Nanobody design against a Xanthomonas DUF3693 domain-containing protein

The nanobody covers one face of a long, alanine-rich helix near the C-terminus of a DUF3693 domain-containing protein from Xanthomonas, along with a short loop and parts of neighboring helices. All structures and binding effects here are computed rather than measured, and may be mistaken.

Target sequence: MAAVEELLDKVKESCSLPSDMALATKLGIQRQLLSKARMGDKPLSDERIAQLCAMAKLDGGAWMARIHAERAASPAEKALWRSVLDRLSAAAAVVALNLSNT

Starting nanobody (VHH): QVQLQESGGGLVQTGGSLRLSCKASGRTSGISIMAWSRQAPGKQREFVASIISSSGSTYYSGSVKGRFTVSRDNAKETVYLQMNDLKPEDSAVYYCAAVRINLDNLFSGTEVYWGRGTQVTVSS

Predicted starting complex, target first:
């Protein structure tokens, strides 16, 4: 499943928006832009990804890295973004391990 | 939901080697990171090593880097810790951990499951 589709669905749920039309209206964009993003035809800009994460109070860094790793065309770029996501995940794991070890 | 069983601990001489295993069972779907921590008497439990299940990327504490190697057999739901050039300060109970990362709340929503531990004692 595309990370962008999951992000859009999470924002709709978090903000109690009943449709992509309602979400597009709130973002000030056309609904077709969201439809194209779901299909992978035209990617959402980084600014829109950041805005969506802020609306739903999601971890924007982790979501940005995940979306870019999925989106990247070249093996080198994909590996770069996967590495960023892995490092964020590893750091989160260390924090969680420290908090839970009592 | 997730049960972890460590094995392979024991008594070993300084400079020796030991291989720990940890088998995960139960509801293991979504476990993205397997890790090892250790706790010596009178000390806090400390991070040792971790491995990202999907990429195989590994991370180590400074005190064990170059001496310990973490690896995983995804088909067997098992993670390993190869410990080489062991020193008396490596003596501890070693705990396996399974981590389910939550991208929604990366640092606050992440779940951890611990094993019961296996004793490693390094004699001089």
């Amino acid at each position: 499943m595309a990370a962008v589709e999951e992000l859009l669905d999470k924002v709709k749920e978090s903000c109690s928006l009943p449709s992509d039309m309602a979400l597009a209206t709130k973002l000030g964009i056309q609904r077709q832009l969201l439809s194209k993003a779901r299909m992978g035809d035209k990617p959402l800009s980084d600014e829109r990804i950041a805005q969506l994460c802020a609306m739903a109070k999601l971890d924007g860094g982790a979501w940005m890295a995940r979306i870019h790793a999925e989106r990247a065309a070249s093996p080198a770029e994909k590996a770069l973004w996967r590495s960023v996501l892995d490092r964020l995940s590893a750091a989160a794991a260390v924090v969680a391990l420290n908090l839970s070890n009592t | 939901q997730v049960q972890l069983q460590e094995s392979g601990g024991g008594l070993v001489q300084t400079g020796g080697s030991l291989r720990l295993s940890c088998k995960a069972s139960g509801r293991t779907s979504g476990i993205s990171i397997m890790a090892w921590s250790r706790q010596a008497p009178g000390k806090q439990r400390e991070f040792v090593a971790s491995i990202i299940s999907s990429s195989g990327s590994t991370y180590y504490s400074g005190s064990v880097k170059g001496r310990f190697t973490v690896s995983r057999d995804n088909a067997k739901e098992t993670v390993y810790l190869q410990m080489n050039d062991l020193k008396p300060e490596d003596s501890a109970v070693y705990y396996c951990a399974a981590v389910r990362i939550n991208l929604d709340n990366l640092f606050s929503g992440t779940e951890v499951y611990w094993g019961r531990g296996t004793q490693v004692t390094v004699s001089s």

Numbering is sequential along each chain, not by an antibody scheme, and all mutations are in the binder. At the start, CDR2 meets the long helix around target D86, CDR1 lies over target S89 and A93, and framework residues cover the helix's far end. CDR3 follows the helix and reaches across to target K10 and D59. Each design is made from, and compared with, the best so far, called the incumbent.

Design 1 changes L to N at position 103 and N to E at position 105, both in CDR3. The calculation disfavors it. The backbone hydrogen bond from binder L103 to target W63 disappears, N103 only grazes target R66, and position 105 has no lasting partner before or after. Neighboring residues lose contacts with target L58 and D59, suggesting a disturbed loop.

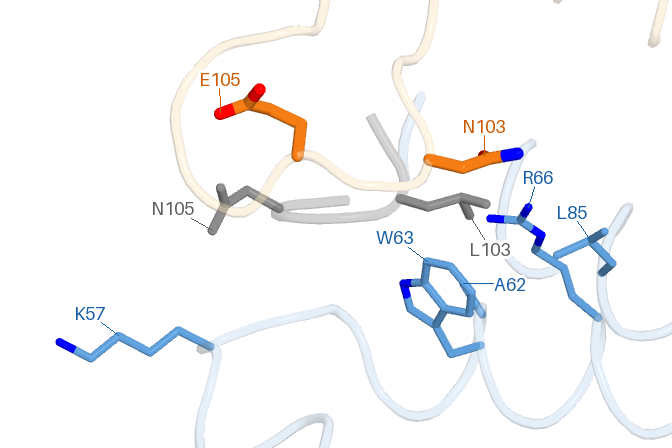
L to N at 103 and N to E at 105 near target W63 and R66, with old side chains gray, new ones orange and target residues blue. Throughout, dashed lines are the polar contacts of just the one model drawn; only those that persist from model to model count as bonds in the text.

Design 2, S to R at position 55 and L to P at position 106, is predicted to strengthen binding and becomes the incumbent. In CDR2, arginine replaces serine's hydrogen bond to target D86 with a salt bridge and lies against target R82 despite their like charges. In CDR3, proline still touches target D59 and L88, while binder N105 gains hydrogen bonds to the target loop's backbone. Charge pairing, a stiffer CDR3 or both may contribute.

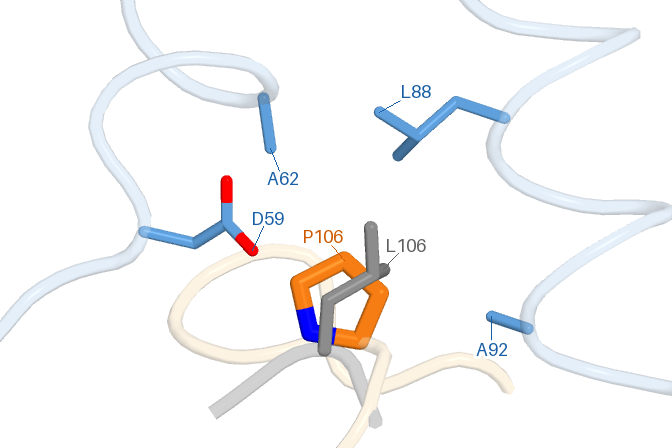
L to P at 106, beside target D59, A62, L88 and A92.

Design 3 carries I to H at position 101 and N to T at position 105, and is expected to be a much weaker binder. In the incumbent, I101 rests on target S89 and A93, and N105 bonds to the backbone of target K57 and D59. The variant cannot be placed reliably, so there are no new contacts to interpret.

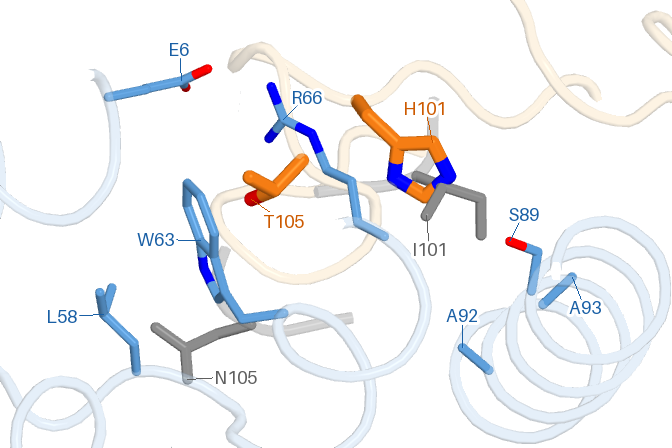
I to H at 101 and N to T at 105, overlaid on the incumbent's pose near target L58, S89 and A93.

Design 4 introduces S to R at position 57 and N to R at position 105. It is favored by the calculation, and both mutations carry forward. Binder S57 hardly reaches target D86, whereas the longer, positive arginine forms a salt bridge, a plausible source of the gain. Binder R105 only brushes the loop that asparagine bonded to, but its neighbor D104 gains a hydrogen bond to target W63.

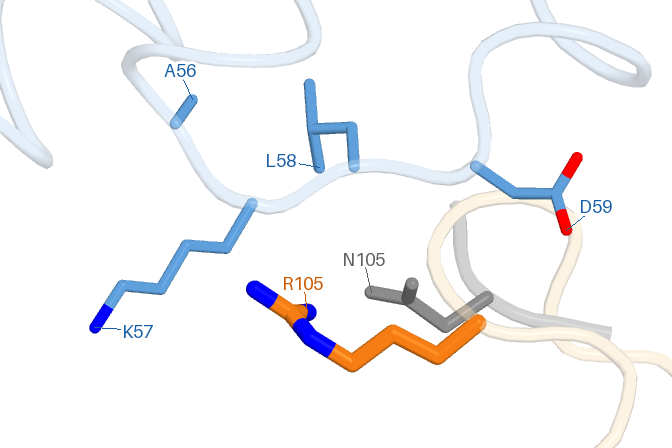
N to R at 105, beside target A56, K57, L58 and D59.

Design 5, R to D at position 55 and P to N at position 106, is predicted to weaken binding greatly. No dependable bound structure emerges. Aspartate would face target D86 with a repelling charge where arginine made a salt bridge, and removing proline may loosen CDR3 over target D59.

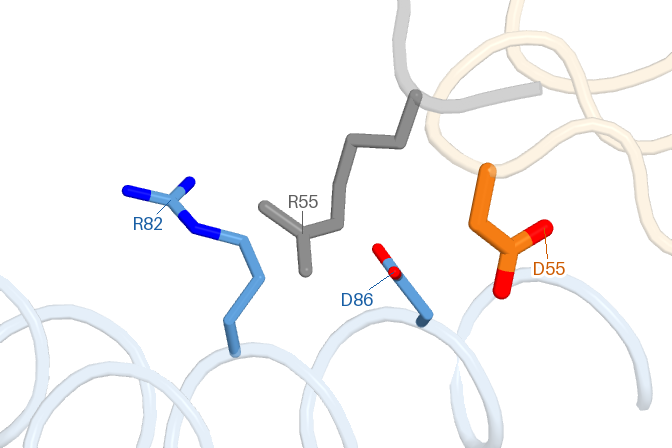
R to D at 55, with target R82 and D86.

Design 6 changes I to V at position 33 and G to D at position 109. Expected to be a stronger binder, it becomes the incumbent. The smaller CDR1 side chain still covers target S89 and A93, and position 109 in CDR3 makes no sustained contact either way, so direct contacts do not explain the gain. CDR2 may settle closer, since it picks up contacts with target S83, R87 and A90 while some with target L97 lapse elsewhere.

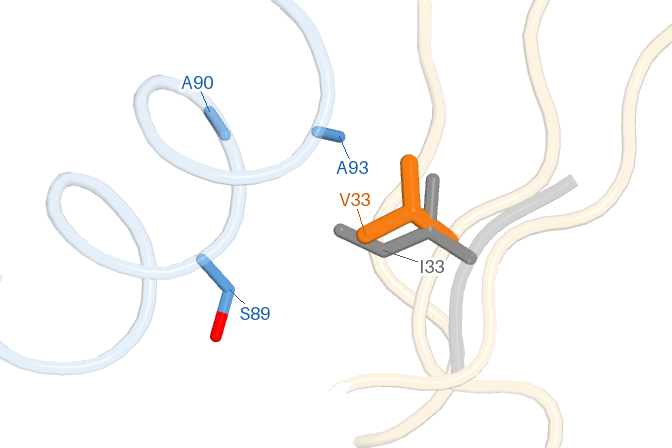
I to V at 33, near target S89, A90 and A93.

Design 7 pairs I to V at position 101 with D to H at position 104, and is strongly disfavored by the calculation. Valine keeps target S89 but no longer reaches A93. Histidine preserves the backbone bond to target D59 but loses aspartate's salt bridge to target K10 and hydrogen bond to W63. The bridge from binder R57 to target D86 also goes, so the harm may extend beyond CDR3.

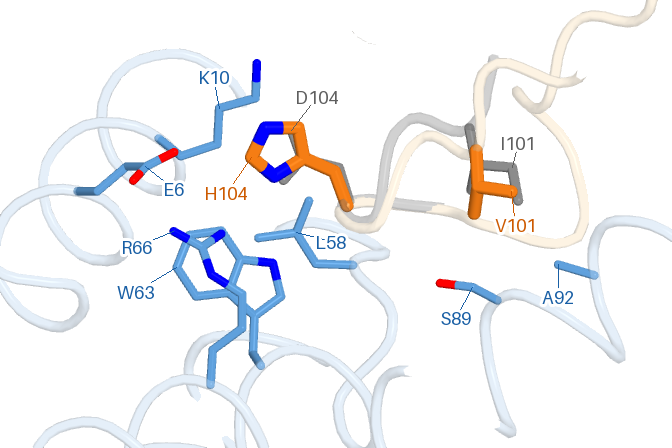
I to V at 101 and D to H at 104, with target K10, W63 and S89.

Design 8, I to T at position 52 and R to H at position 55, is predicted to weaken binding. Threonine adds a hydrogen bond to target D86 but gives up isoleucine's contact with target S89 and A90. Histidine stays against target R82 without bridging to D86. The new bond apparently cannot repay CDR2's lost packing and charge.

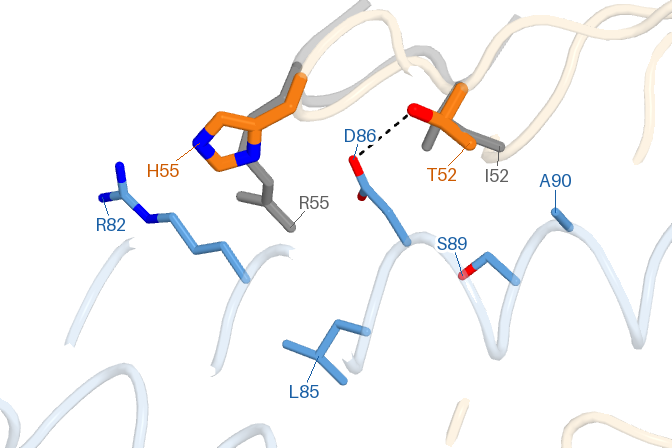
I to T at 52 and R to H at 55, with target R82, D86, S89 and A90.

Design 9 has Y to F at position 59 and D to G at position 104. It is expected to be a far weaker binder. In CDR2, phenylalanine still lies on target R87 and A90 but lacks the hydroxyl that bonded to the R87 backbone. Glycine offers only a backbone bond to target W63, abandoning K10, L58 and D59, and may make CDR3 too flexible. Binder R57 again loses its salt bridge.

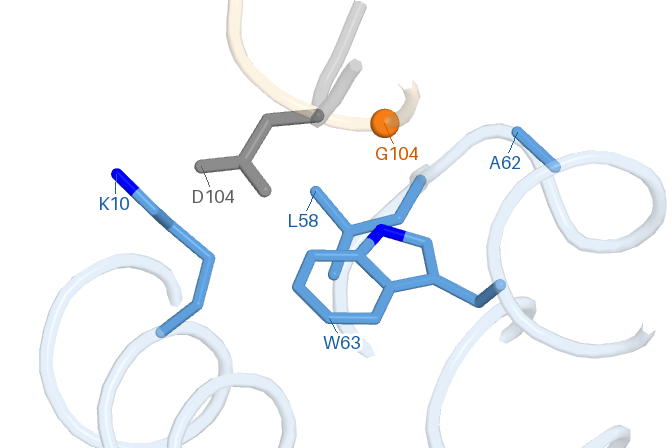
D to G at 104, near target K10, L58 and W63.

Design 10 makes V to T at position 33 and D to I at position 104, which the calculation heavily disfavors. Threonine retains target A93 but loses S89. Isoleucine touches target K10 and W63 yet cannot pair with the lysine's charge, and both the backbone bond to target D59 and binder R57's salt bridge vanish. Nonpolar bulk seems a poor substitute for aspartate here.

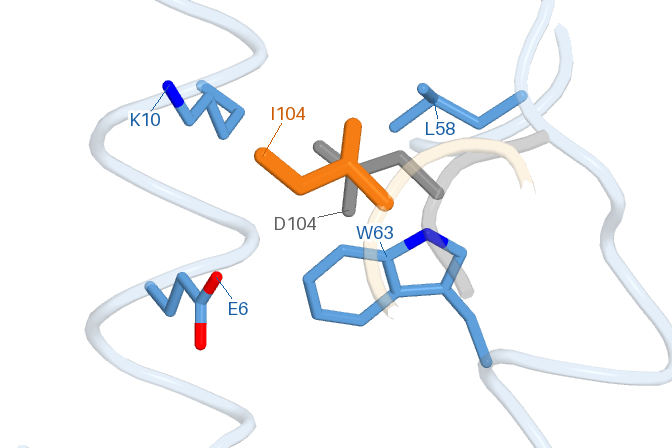
D to I at 104, among target E6, K10, L58 and W63.

Design 11, R to T at position 105 and F to L at position 107, is predicted to weaken binding sharply. Binder F107 spreads across target L88, A91, A92 and V95, a nonpolar patch that the smaller leucine fails to hold. Threonine also drops the hydrogen bonds that arginine makes in this incumbent to the backbone of target A56 and K57. Either loss could matter.

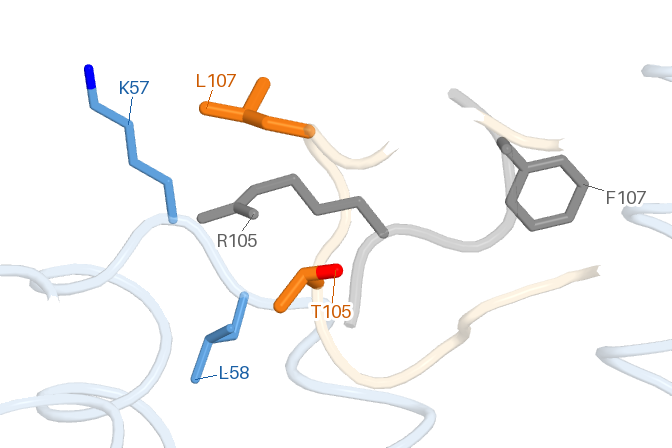
R to T at 105 and F to L at 107, with target K57 and L58 and the old binder overlaid on the new pose.

Design 12 combines R to L at position 57 with I to G at position 101, and a much weaker binder is expected. Its position on the target is uncertain. Leucine cannot reproduce arginine's salt bridge to target D86, and glycine has no side chain to cover target S89 and A93, so both loops probably lose support.

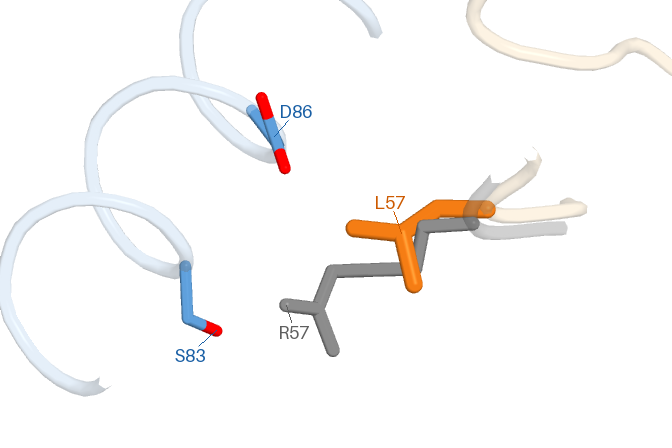
R to L at 57, beside target S83 and D86.

Design 13 changes R to S at position 55 and P to L at position 106, restoring the starting residues. The calculation strongly disfavors this, in agreement with design 2. The salt bridge from position 55 to target D86 reverts to a hydrogen bond. Leucine touches more of the target than proline, adding A62 and A92, but may displace binder F107, which loses target L88 and A91.

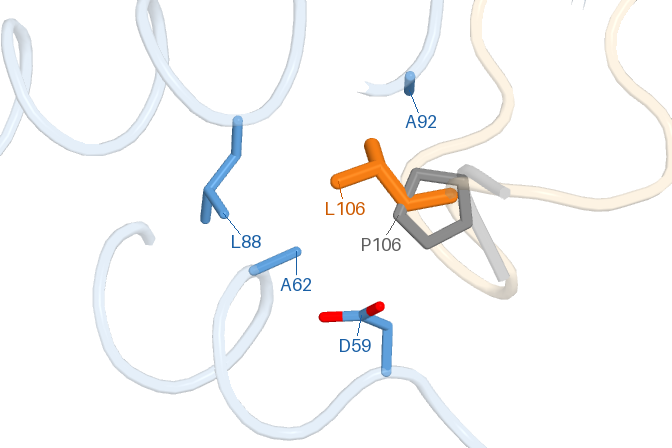
P to L at 106, with target D59, A62, L88 and A92.

Design 14, R to N at position 105 and E to S at position 111, leaves predicted binding about the same, and the incumbent stays. Asparagine, like arginine, bonds to the backbone of target K57, suggesting that position 105 needs no positive charge. Neither side chain at CDR3 position 111 engages the target consistently.

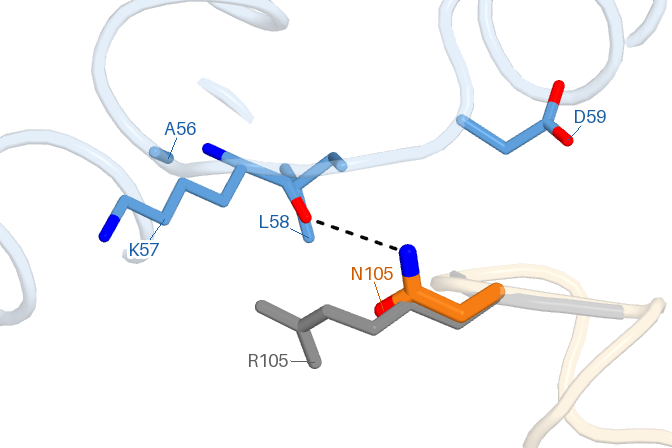
R to N at 105, beside target A56, K57, L58 and D59.

Design 15 brings I to P at position 52 and S to E at position 54, and is expected to be a weaker binder. Isoleucine's packing on target D86, S89 and A90 and serine's hydrogen bond to D86 both disappear, and neither new residue finds a stable partner. Proline may distort CDR2, and the target aspartate may repel glutamate.

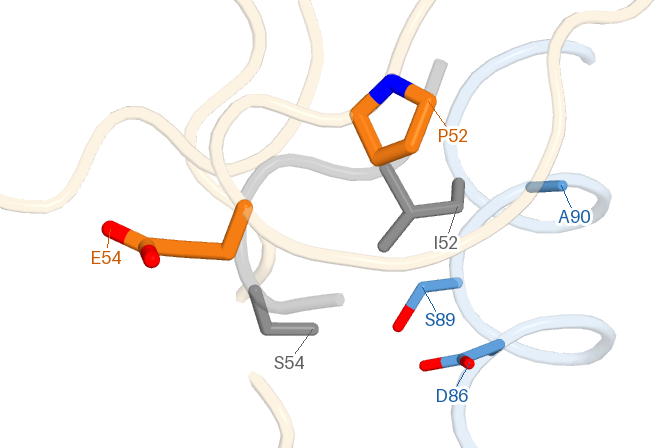
I to P at 52 and S to E at 54, near target D86, S89 and A90.

Design 16 has D to A at position 104 and V to I at position 112. Together they are predicted to weaken binding substantially. Alanine touches target K10 and W63 but lacks the salt bridge and the backbone bond to target D59, echoing other losses at this position. Further along CDR3, isoleucine keeps valine's contact with target A96 but not S100.

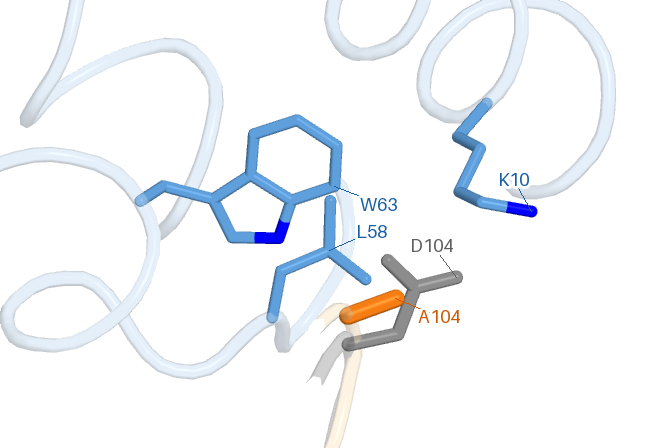
D to A at 104, with target K10, L58 and W63.

Design 17, R to L at position 55 and P to N at position 106, is strongly disfavored by the calculation. Leucine lies against target R82 and D86, but a backbone hydrogen bond replaces the salt bridge. Asparagine bonds to the backbone of target D59 while leaving L88. These new bonds seem insufficient to offset the lost charge and proline's packing and rigidity.

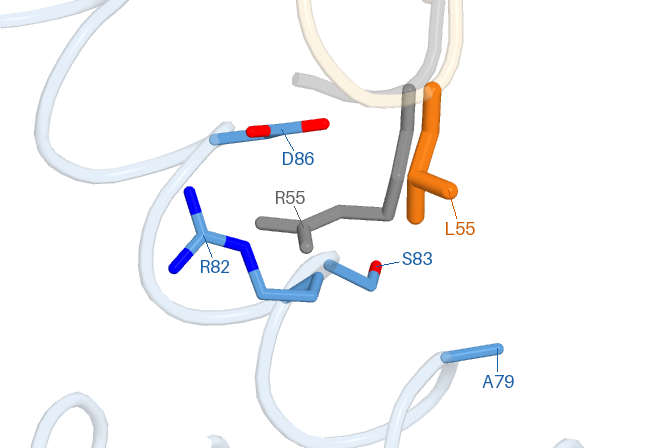
R to L at 55 near target R82 and D86, with the old binder overlaid on the new pose.

Design 18 combines R to S at position 55 with F to M at position 107, and is expected to be a far weaker binder. Serine again gives target D86 a hydrogen bond instead of a salt bridge. Methionine reaches target A92 and V95 but not L88 or A91, suggesting that a flexible chain covers this patch less well than a ring.

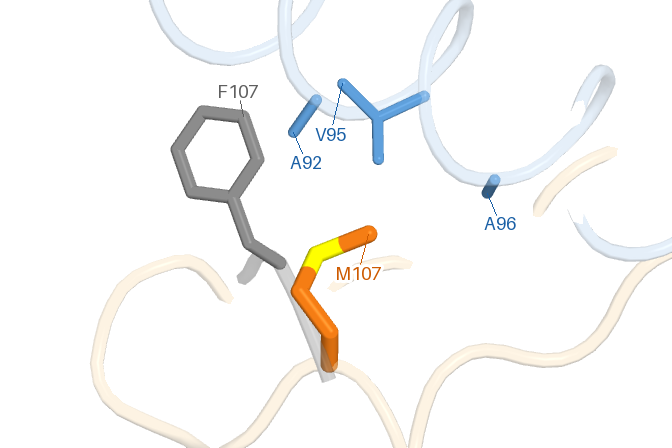
F to M at 107 near target A92, V95 and A96, with the old binder overlaid on the new pose.

The best overall is design 6, predicted to bind far more strongly than the start. It carries I to V at position 33, S to R at 55 and 57, N to R at 105, L to P at 106 and G to D at 109.

Final sequence: QVQLQESGGGLVQTGGSLRLSCKASGRTSGISVMAWSRQAPGKQREFVASIISSRGRTYYSGSVKGRFTVSRDNAKETVYLQMNDLKPEDSAVYYCAAVRINLDRPFSDTEVYWGRGTQVTVSS

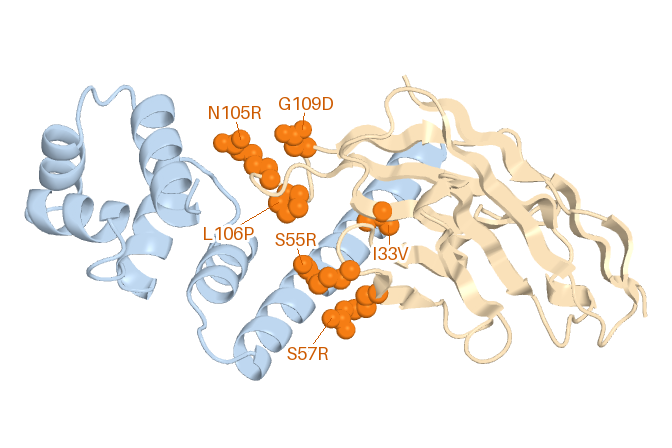
The final complex, with the target pale blue, the binder pale orange and side chains that differ from the start as orange spheres.

The predictions favor a binder with charged anchors on either side of a nonpolar contact along the helix, although paired mutations leave each residue's share an inference. In CDR2, they favor arginines at 55 and 57 and a small hydrogen-bond donor at 54 around target D86, supported by I52 and Y59. In CDR3, they favor aspartate at 104 facing target K10 and W63, proline at 106, and an aromatic ring at 107 over target L88, A91, A92 and V95. Aliphatic side chains at binder positions 33 and 101 suit the small target residues S89 and A93. Binder position 105 appears to accept arginine or asparagine, both able to bond to the target loop's backbone.

The predictions argue against acidic residues near target D86, removing the charge at binder position 55, 57 or 104, and trimming the nonpolar side chains at 52, 101 or 107. Binder F47, V99 and W114 cover the far end of the helix, but their preferences remain untested.